Editing a minibinder against a Psychroflexus DUF4286 domain-containing protein

Target sequence: MLIYNMTMNVDESIHLKWKQWLDESYIPSMLNTKKFSKALITQVMVNEEMGGITYSIQFTAPTESHLEAFQQVHKPKVESKFQQFKGKVVFFSSVLKVVSEH

Starting binder sequence: SAAKAVAGMSEEEAEEFIELLMKALERVVDERYRKMPGKKRYEFVGAEVPKFSVDPEKFAKLLAPYLKQILGLDVSADELLALAEEEAKNQ

This is the structural model for those sequences.
Amino acid sequence: MLIYNMTMNVDESIHLKWKQWLDESYIPSMLNTKKFSKALITQVMVNEEMGGITYSIQFTAPTESHLEAFQQVHKPKVESKFQQFKGKVVFFSSVLKVVSEH
Amino acid sequence: SAAKAVAGMSEEEAEEFIELLMKALERVVDERYRKMPGKKRYEFVGAEVPKFSVDPEKFAKLLAPYLKQILGLDVSADELLALAEEEAKNQ
């Protein structure tokens, strides 16, 4: 089981527009790829003044094959949607393998 | 500071700097996270930044909270900048 994690900082000036887009477009499009079984959105609490709001968005992929298929077939198209927020949203992706839960 | 480190960068310089920061992140994972004792929730597989330009100051500041919240590592943005500068010298 793998996690495709998006770490994002969202400028306050576009936060409402971004959140609406996240809920109505981004999350549905990611789940509609059929490569993820779950999406978890958390706000990352930061101690320093960074500006904006920081989020972690974690997509659960059941197997390595699901994640590989997403990255080869779907990822470029989905990532292009972030161009509308250039200069206002900063992000990177990471892949984590779940090794324990208790 | 991250603001001082990125002041006056061209778009091309910012992209190169972001790549150096990603190398610094991977070095922190290799040298610290994987050597950290105790139970870990995650194995770190990799990380990727998109090809299009991003604000390098905000990006440098984004890595520290990621390391803390996701991997449990207490690494400052200033320390990551120092590692990125070291990566530039090693080429």

The site centers on the target's strand from Val90 to Val98. The binder pairs its own strand with this one and lays its third helix across target Thr7, Met50, Val90 and Phe92. Nothing has been assayed; all structures and effects on binding are model predictions. Each step edits the incumbent, the best design so far. Edited residues always belong to the binder.

Step 1. The edits are Lys40Arg, Arg41Leu and Glu48Leu. Loop residues Lys40 and Arg41 make backbone hydrogen bonds around target Ser100, while strand residue Glu48 pairs with target Ser93 and salt-bridges target Lys75. Binding is expected to fall sharply relative to the incumbent. The loop lets go, and Leu48 only grazes the target. Losing attachments at both ends of the strand probably explains the drop.

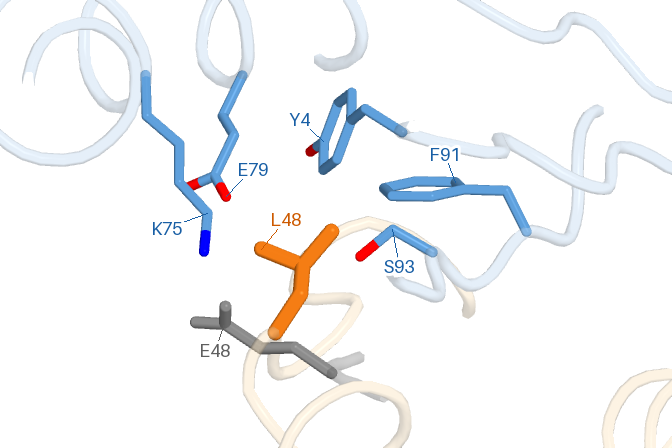
Glu48Leu near target Lys75, Glu79 and Ser93, with the old side chain gray, the new one orange and target residues blue. In every panel, a dashed line is a polar contact in that particular model; only those that persist from model to model count as bonds in the text.

Step 2. Lys58Asp, Leu63Trp and Leu71Asn alter the third helix. Lys58 salt-bridges target Asp11, Leu63 rests on target Phe92, and Leu71 skims target Leu96. The predicted affinity trails the incumbent's by far. Trp63 still meets Phe92, but Asp58 gives up the salt bridge. An acid near target Asp11, crowding by tryptophan or a polar residue at 71 could each contribute.

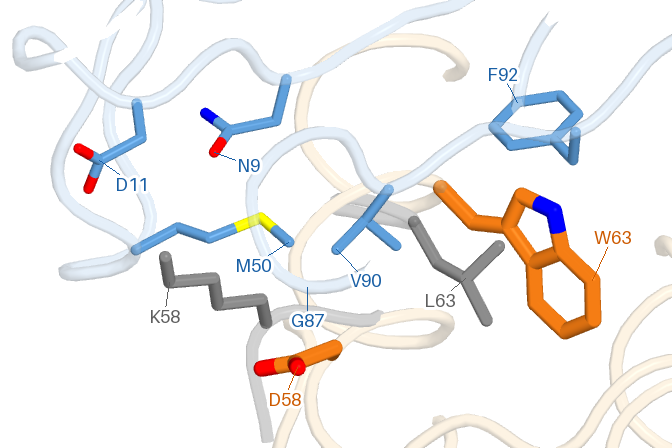
Lys58Asp and Leu63Trp with target Asp11, Met50, Val90 and Phe92.

Step 3. Arg41Asn changes the loop residue paired with target Val99 and Ser100, and Ala47Val a strand residue lying against target Phe92 and Ser94. The short version: likely worse binding. Asn41 keeps the pairing and adds a hydrogen bond to Ser100, whereas Val47 loses Ser94. The branched valine may fit poorly in alanine's space.

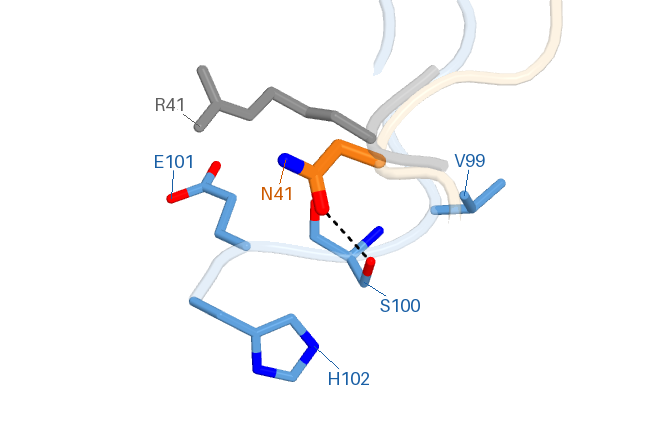
Arg41Asn beside target Val99 and Ser100.

Step 4. Ser53Thr and Asp55Phe change loop residues that brush target Lys86 and Val90, respectively. Leu62Phe changes a helix residue nestled among target Thr7, Met8, Met50, Val90 and Phe92. The predicted verdict is a severely impaired binder. Phe55 reaches target Gly87 and Phe62 spreads to target Asn9, Thr54 and Phe91, but binder Glu48 loses a hydrogen bond to target Ser93. The rings may add contacts at the expense of overall fit.

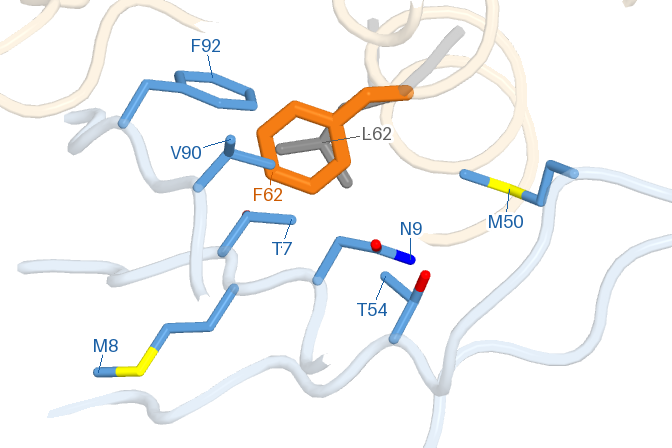
Leu62Phe among target Thr7, Met8, Met50, Val90 and Phe92.

Step 5. Phe52Gly removes a loop ring lying on target Phe82 and Gln83, and Lys61Arg alters a helix residue against target Met50. In the model, the pair leaves complex formation essentially unaffected. Arg61 still meets Met50, while Gly52 makes no lasting contact, suggesting that the ring is dispensable. The incumbent stays.

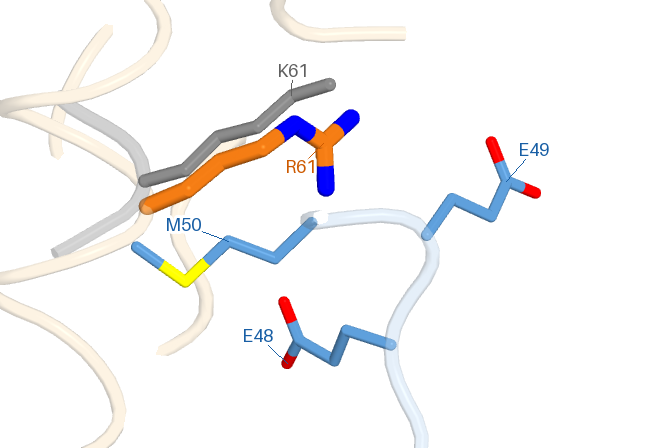
Lys61Arg near target Glu49 and Met50.

Step 6. The edits are Glu43Gln, Val45Pro and Asp55Tyr. Strand residues Glu43 and Val45 pair with the backbone of target Lys97 and Val95, respectively; Asp55 grazes target Val90. Binding is expected to decrease steeply. Gln43 keeps its pairing and Tyr55 hydrogen-bonds to target Gly87, but Pro45 loses its backbone bond. Proline has no amide hydrogen to donate, making it a likely culprit in mid-strand.

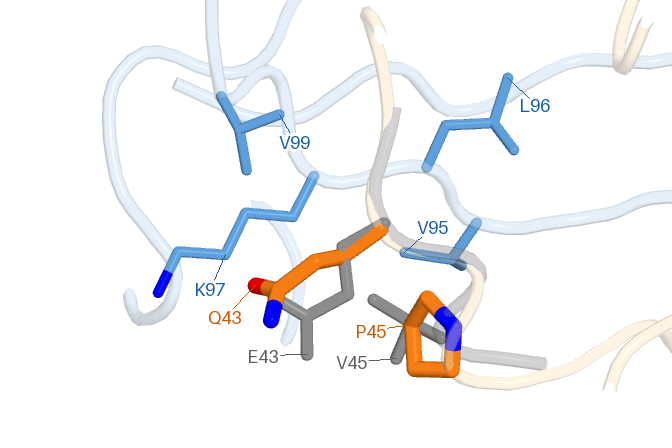
Glu43Gln and Val45Pro along target Val95, Leu96, Lys97 and Val99.

Step 7. Glu48Leu returns, with Phe52Leu and Lys58Arg. The old residues engage target Lys75 and Ser93, Phe82 and Gln83, and Asp11 and Val90, respectively. Computed affinity falls far short of the incumbent's. Leu52 meets target Gln83 and Phe91, and Arg58 trades its salt bridge for hydrogen bonds to target Asn9, Gly87 and Lys88. Leu48 again loses both salt bridge and strand pairing, which points to leucine suiting this charged spot poorly.

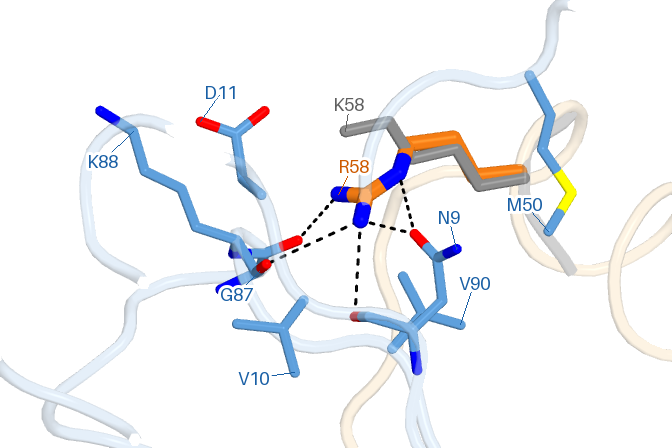
Lys58Arg with target Asn9, Asp11, Gly87, Lys88 and Val90.

Step 8. Ser53Lys and Leu71Val alter residues that skim target Lys86 and Leu96, respectively, and Leu62Val shrinks the side chain between target Thr7, Met50 and Phe92. In short, likely no change in binding. Val62 retains target Met50 and Val90 and adds Asn9, but leaves Thr7, Met8 and Phe92. A smaller aliphatic residue seems acceptable here, though the edits are not kept.

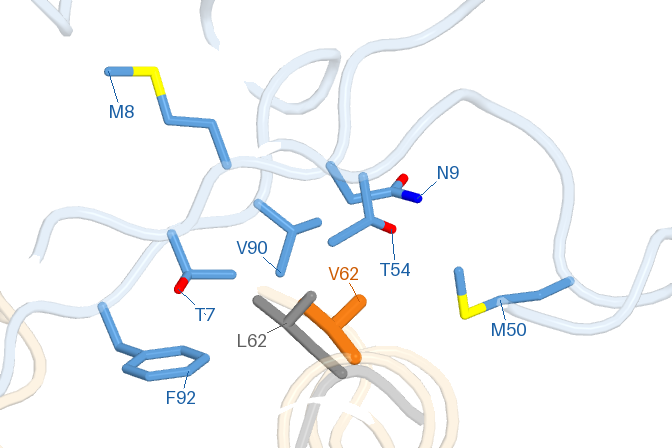
Leu62Val among target Thr7, Asn9, Met50, Val90 and Phe92.

Step 9. Glu43Gln and Glu48Arg replace the strand's acids, which face target Lys97 and Lys75, respectively. The predicted verdict is an equivalent binder, so the incumbent stays. Both positions keep their backbone pairing. Arg48 sits near the like charge of Lys75 but salt-bridges target Glu79. With target partners of both signs nearby, either charge apparently serves where leucine does not.

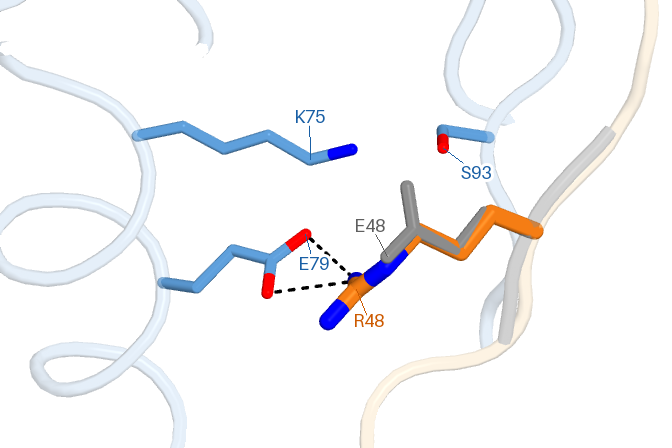
Glu48Arg with target Lys75, Glu79 and Ser93.

Step 10. Val45Phe enlarges a strand residue on target Val95 and Leu96. Tyr66Ile replaces a helix residue that touches target Thr7 and Phe92 and hydrogen-bonds to target Ser94. The pair is predicted to strongly disfavor complex formation. Phe45 stays paired but swaps Leu96 for target Lys97, and Ile66 touches only target Thr7 and Val44. Losing tyrosine's ring and hydroxyl is a plausible cause, although Phe45 may share the blame.

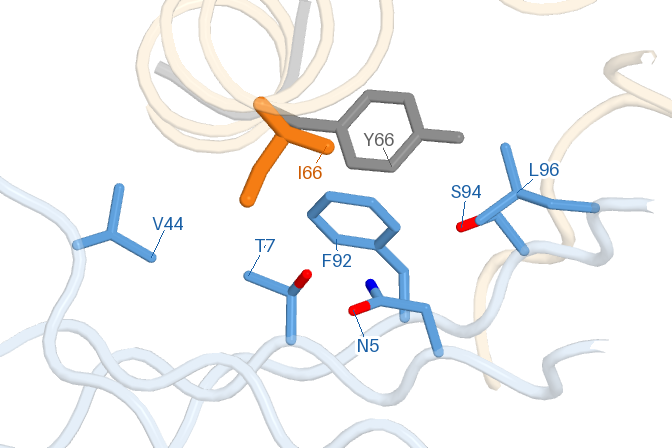
Tyr66Ile near target Thr7, Val44, Phe92 and Ser94.

Step 11. Arg41Pro alters the loop paired with target Val99 and Ser100, and Tyr42Leu the strand residue on target Leu96 and Val98. Binding is expected to stay level, and neither edit is kept. Both positions retain their contacts, although binder Lys40 loses its bond to Ser100. Position 41 seems to work through its backbone, and 42 through hydrophobic contact that leucine can also supply.

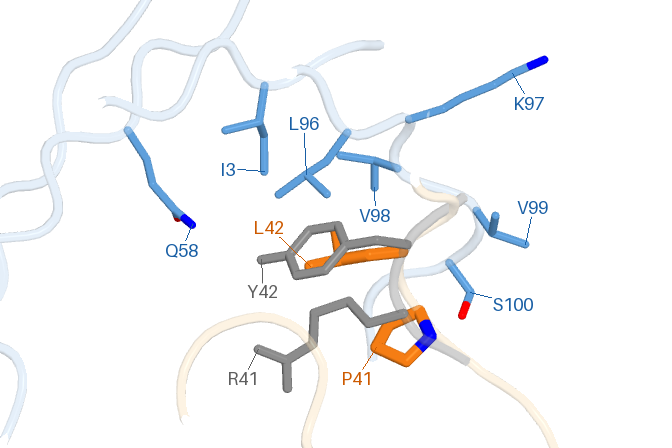
Arg41Pro and Tyr42Leu beside target Leu96, Val98, Val99 and Ser100.

Step 12. Ile70Phe enlarges a third-helix residue on target Leu96, and Leu81Val trims a fourth-helix residue with no lasting target contact. Predicted affinity exceeds the incumbent's, and both edits are carried forward. Phe70 keeps Leu96 and extends to target Asn5 and Gln58, while the backbone of binder Ala77 bonds to target Glu48. The ring plausibly covers more of the sheet, though an indirect effect of Val81 cannot be excluded.

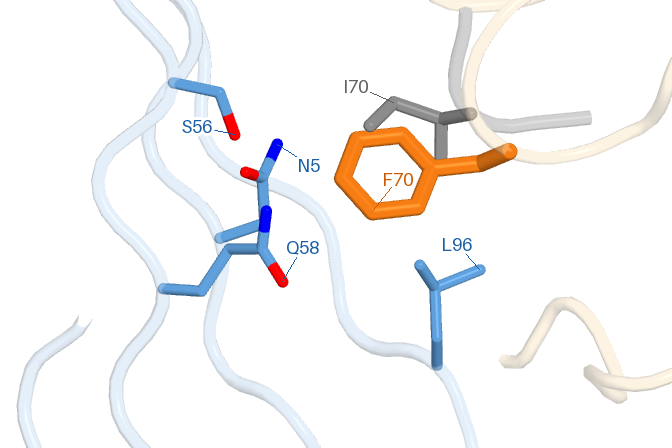
Ile70Phe with target Asn5, Ser56, Gln58 and Leu96.

Step 13. Leu62Met changes the helix residue against target Met50, Val90 and Phe92, and Lys68Arg one that brushes target Asn47. The short version: binding likely matches the new incumbent's, which stays. Met62 keeps leucine's partners except Met50, and Arg68 has no stable contact. A flexible hydrophobic chain appears to fill position 62 adequately.

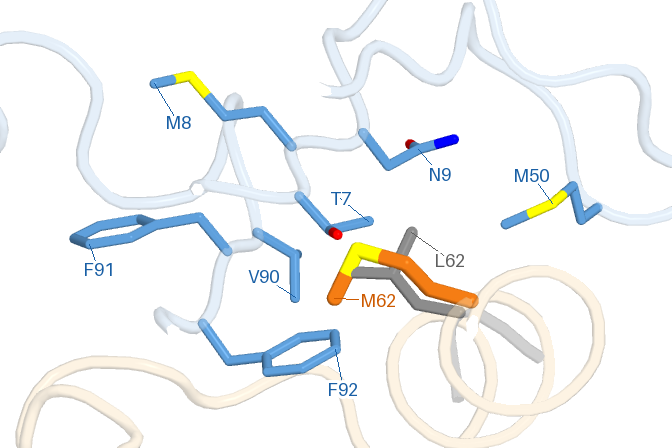
Leu62Met among target Thr7, Met50, Val90 and Phe92.

Step 14. The edits are Val49Ala, Phe59Met and Pro65Ile. Loop residue Val49 skims target Phe91 and Phe92; in the third helix, Phe59 lies on target Val90 and Phe92, and Pro65 on target Val46. The predicted verdict is an improved binder, and all three edits enter the incumbent. Ala49 remains marginal and Met59 keeps only Phe92, but Ile65 spans target Val44, Val46 and Met50. Broader hydrophobic cover, and perhaps a more regular helix without proline, may explain the gain.

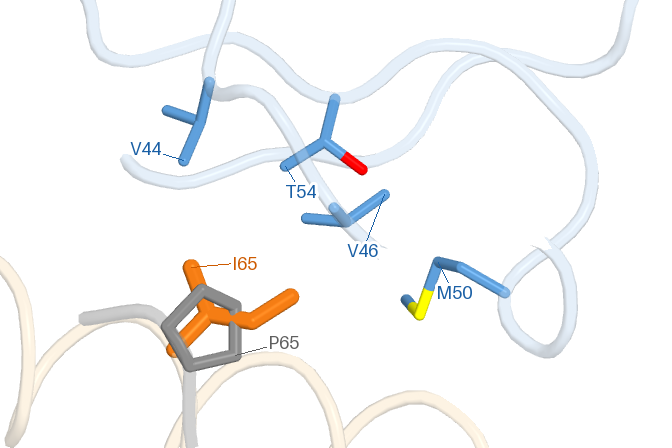
Pro65Ile against target Val44, Val46 and Met50.

Step 15. The edits are Glu11Lys, Lys40Arg and Ala49Val. Glu11, in the second helix, grazes target Lys86; Lys40 bonds through its backbone to target Ser100; Ala49 skims target Phe92. Complex formation seems unaffected in the model, and the incumbent stands. Lys11 brings a like charge near Lys86 at no evident cost, perhaps because it is peripheral. Arg40 keeps its bond, which argues against blaming it alone for step 1.

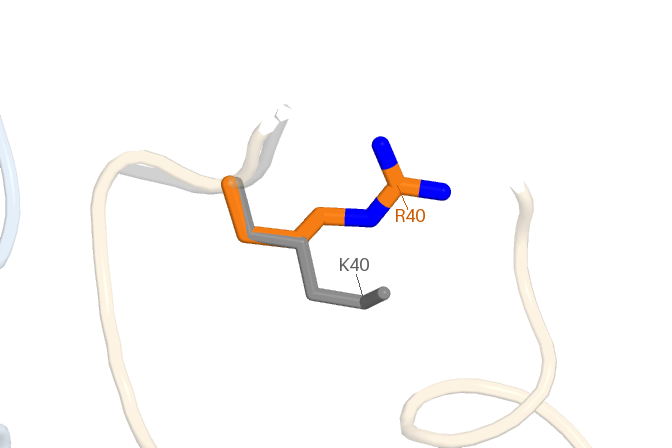
Lys40Arg, with no target residue close enough to be drawn.

Step 16. Ala47Gly removes the methyl against target Phe92 and Ser94, and Leu62Ile reshapes the side chain among target Thr7, Met50, Val90 and Phe92. Binding is expected to hold level, leaving the incumbent in place. Gly47 makes only faint contact, and Ile62 keeps Thr7, Val90 and Phe92 but loses Met50. Alongside step 3, this suggests that position 47 tolerates shrinking better than growth.

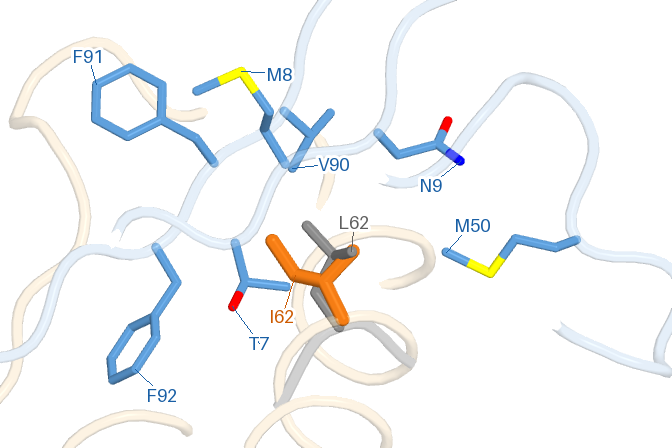
Leu62Ile among target Thr7, Val90, Phe91 and Phe92.

Step 17. Gln69Ile changes a helix residue on target Val44, and Phe70Leu replaces the ring on target Asn5, Gln58 and Leu96. Computed affinity about equals the incumbent's, so neither is kept. Ile69 holds Val44, while Leu70 only brushes the ring's former partners. The contacts do not explain the tie. Ile69 may compensate, or the ring may matter less than step 12 suggests.

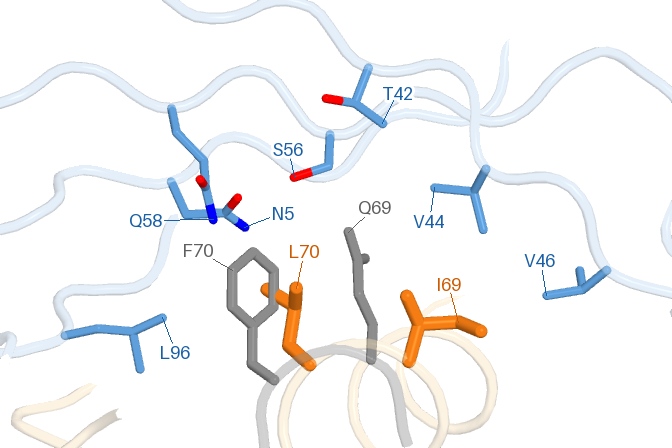
Gln69Ile and Phe70Leu near target Asn5, Val44, Gln58 and Leu96.

Step 18. The edits are Glu11Gln, Ala49Val and Met59Leu. Glu11 grazes target Lys86, Ala49 skims target Phe92, and Met59 rests on that same ring. In short, likely no change in binding, and the incumbent stays. Gln11 loses contact, Val49 stays marginal and Leu59 keeps Phe92. Since Ala49 and Met59 both seem replaceable, Ile65 is the likeliest source of the gain in step 14.

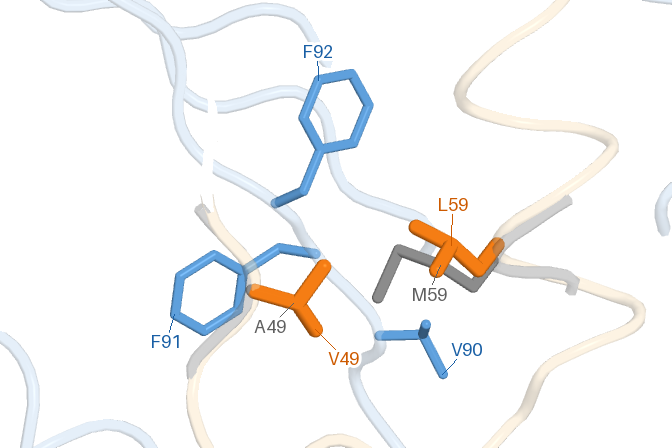
Ala49Val and Met59Leu near target Val90, Phe91 and Phe92.

The best design carries Val49Ala, Phe59Met, Pro65Ile, Ile70Phe and Leu81Val. It is predicted to bind far better than the start, with a confidently modelled interface.

Final binder sequence: SAAKAVAGMSEEEAEEFIELLMKALERVVDERYRKMPGKKRYEFVGAEAPKFSVDPEKMAKLLAIYLKQFLGLDVSADELVALAEEEAKNQ

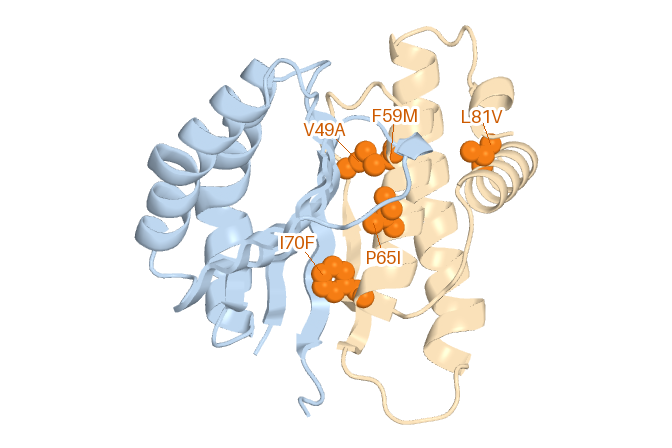
The final complex, with the target pale blue, the binder pale orange and side chains that differ from the start as orange spheres.

What this target wants must be inferred from combined edits. The predictions favor an unbroken binder strand paired with target Ser93, Val95 and Lys97, continuing to Val99 and Ser100. Along it they favor a hydrophobic residue at 42, valine at 45, alanine or glycine at 47, and a charge of either sign at 48, near target Lys75 and Glu79.

On the binder's third helix, they favor hydrophobic residues at 59 and 63 against target Phe92, a non-aromatic hydrophobic one at 62, and tyrosine at 66 to bond with target Ser94. The predicted gains accompany wider cover: isoleucine at 65 over target Val44, Val46 and Met50, and, less certainly, phenylalanine at 70 over target Asn5, Gln58 and Leu96. Lysine is the safest choice at 58.

The predictions argue against leucine at 48, proline or phenylalanine at 45, valine at 47, aromatic rings at 55 or 62, and giving up Tyr66. Extra contacts seem to offer little when the strand pairing suffers.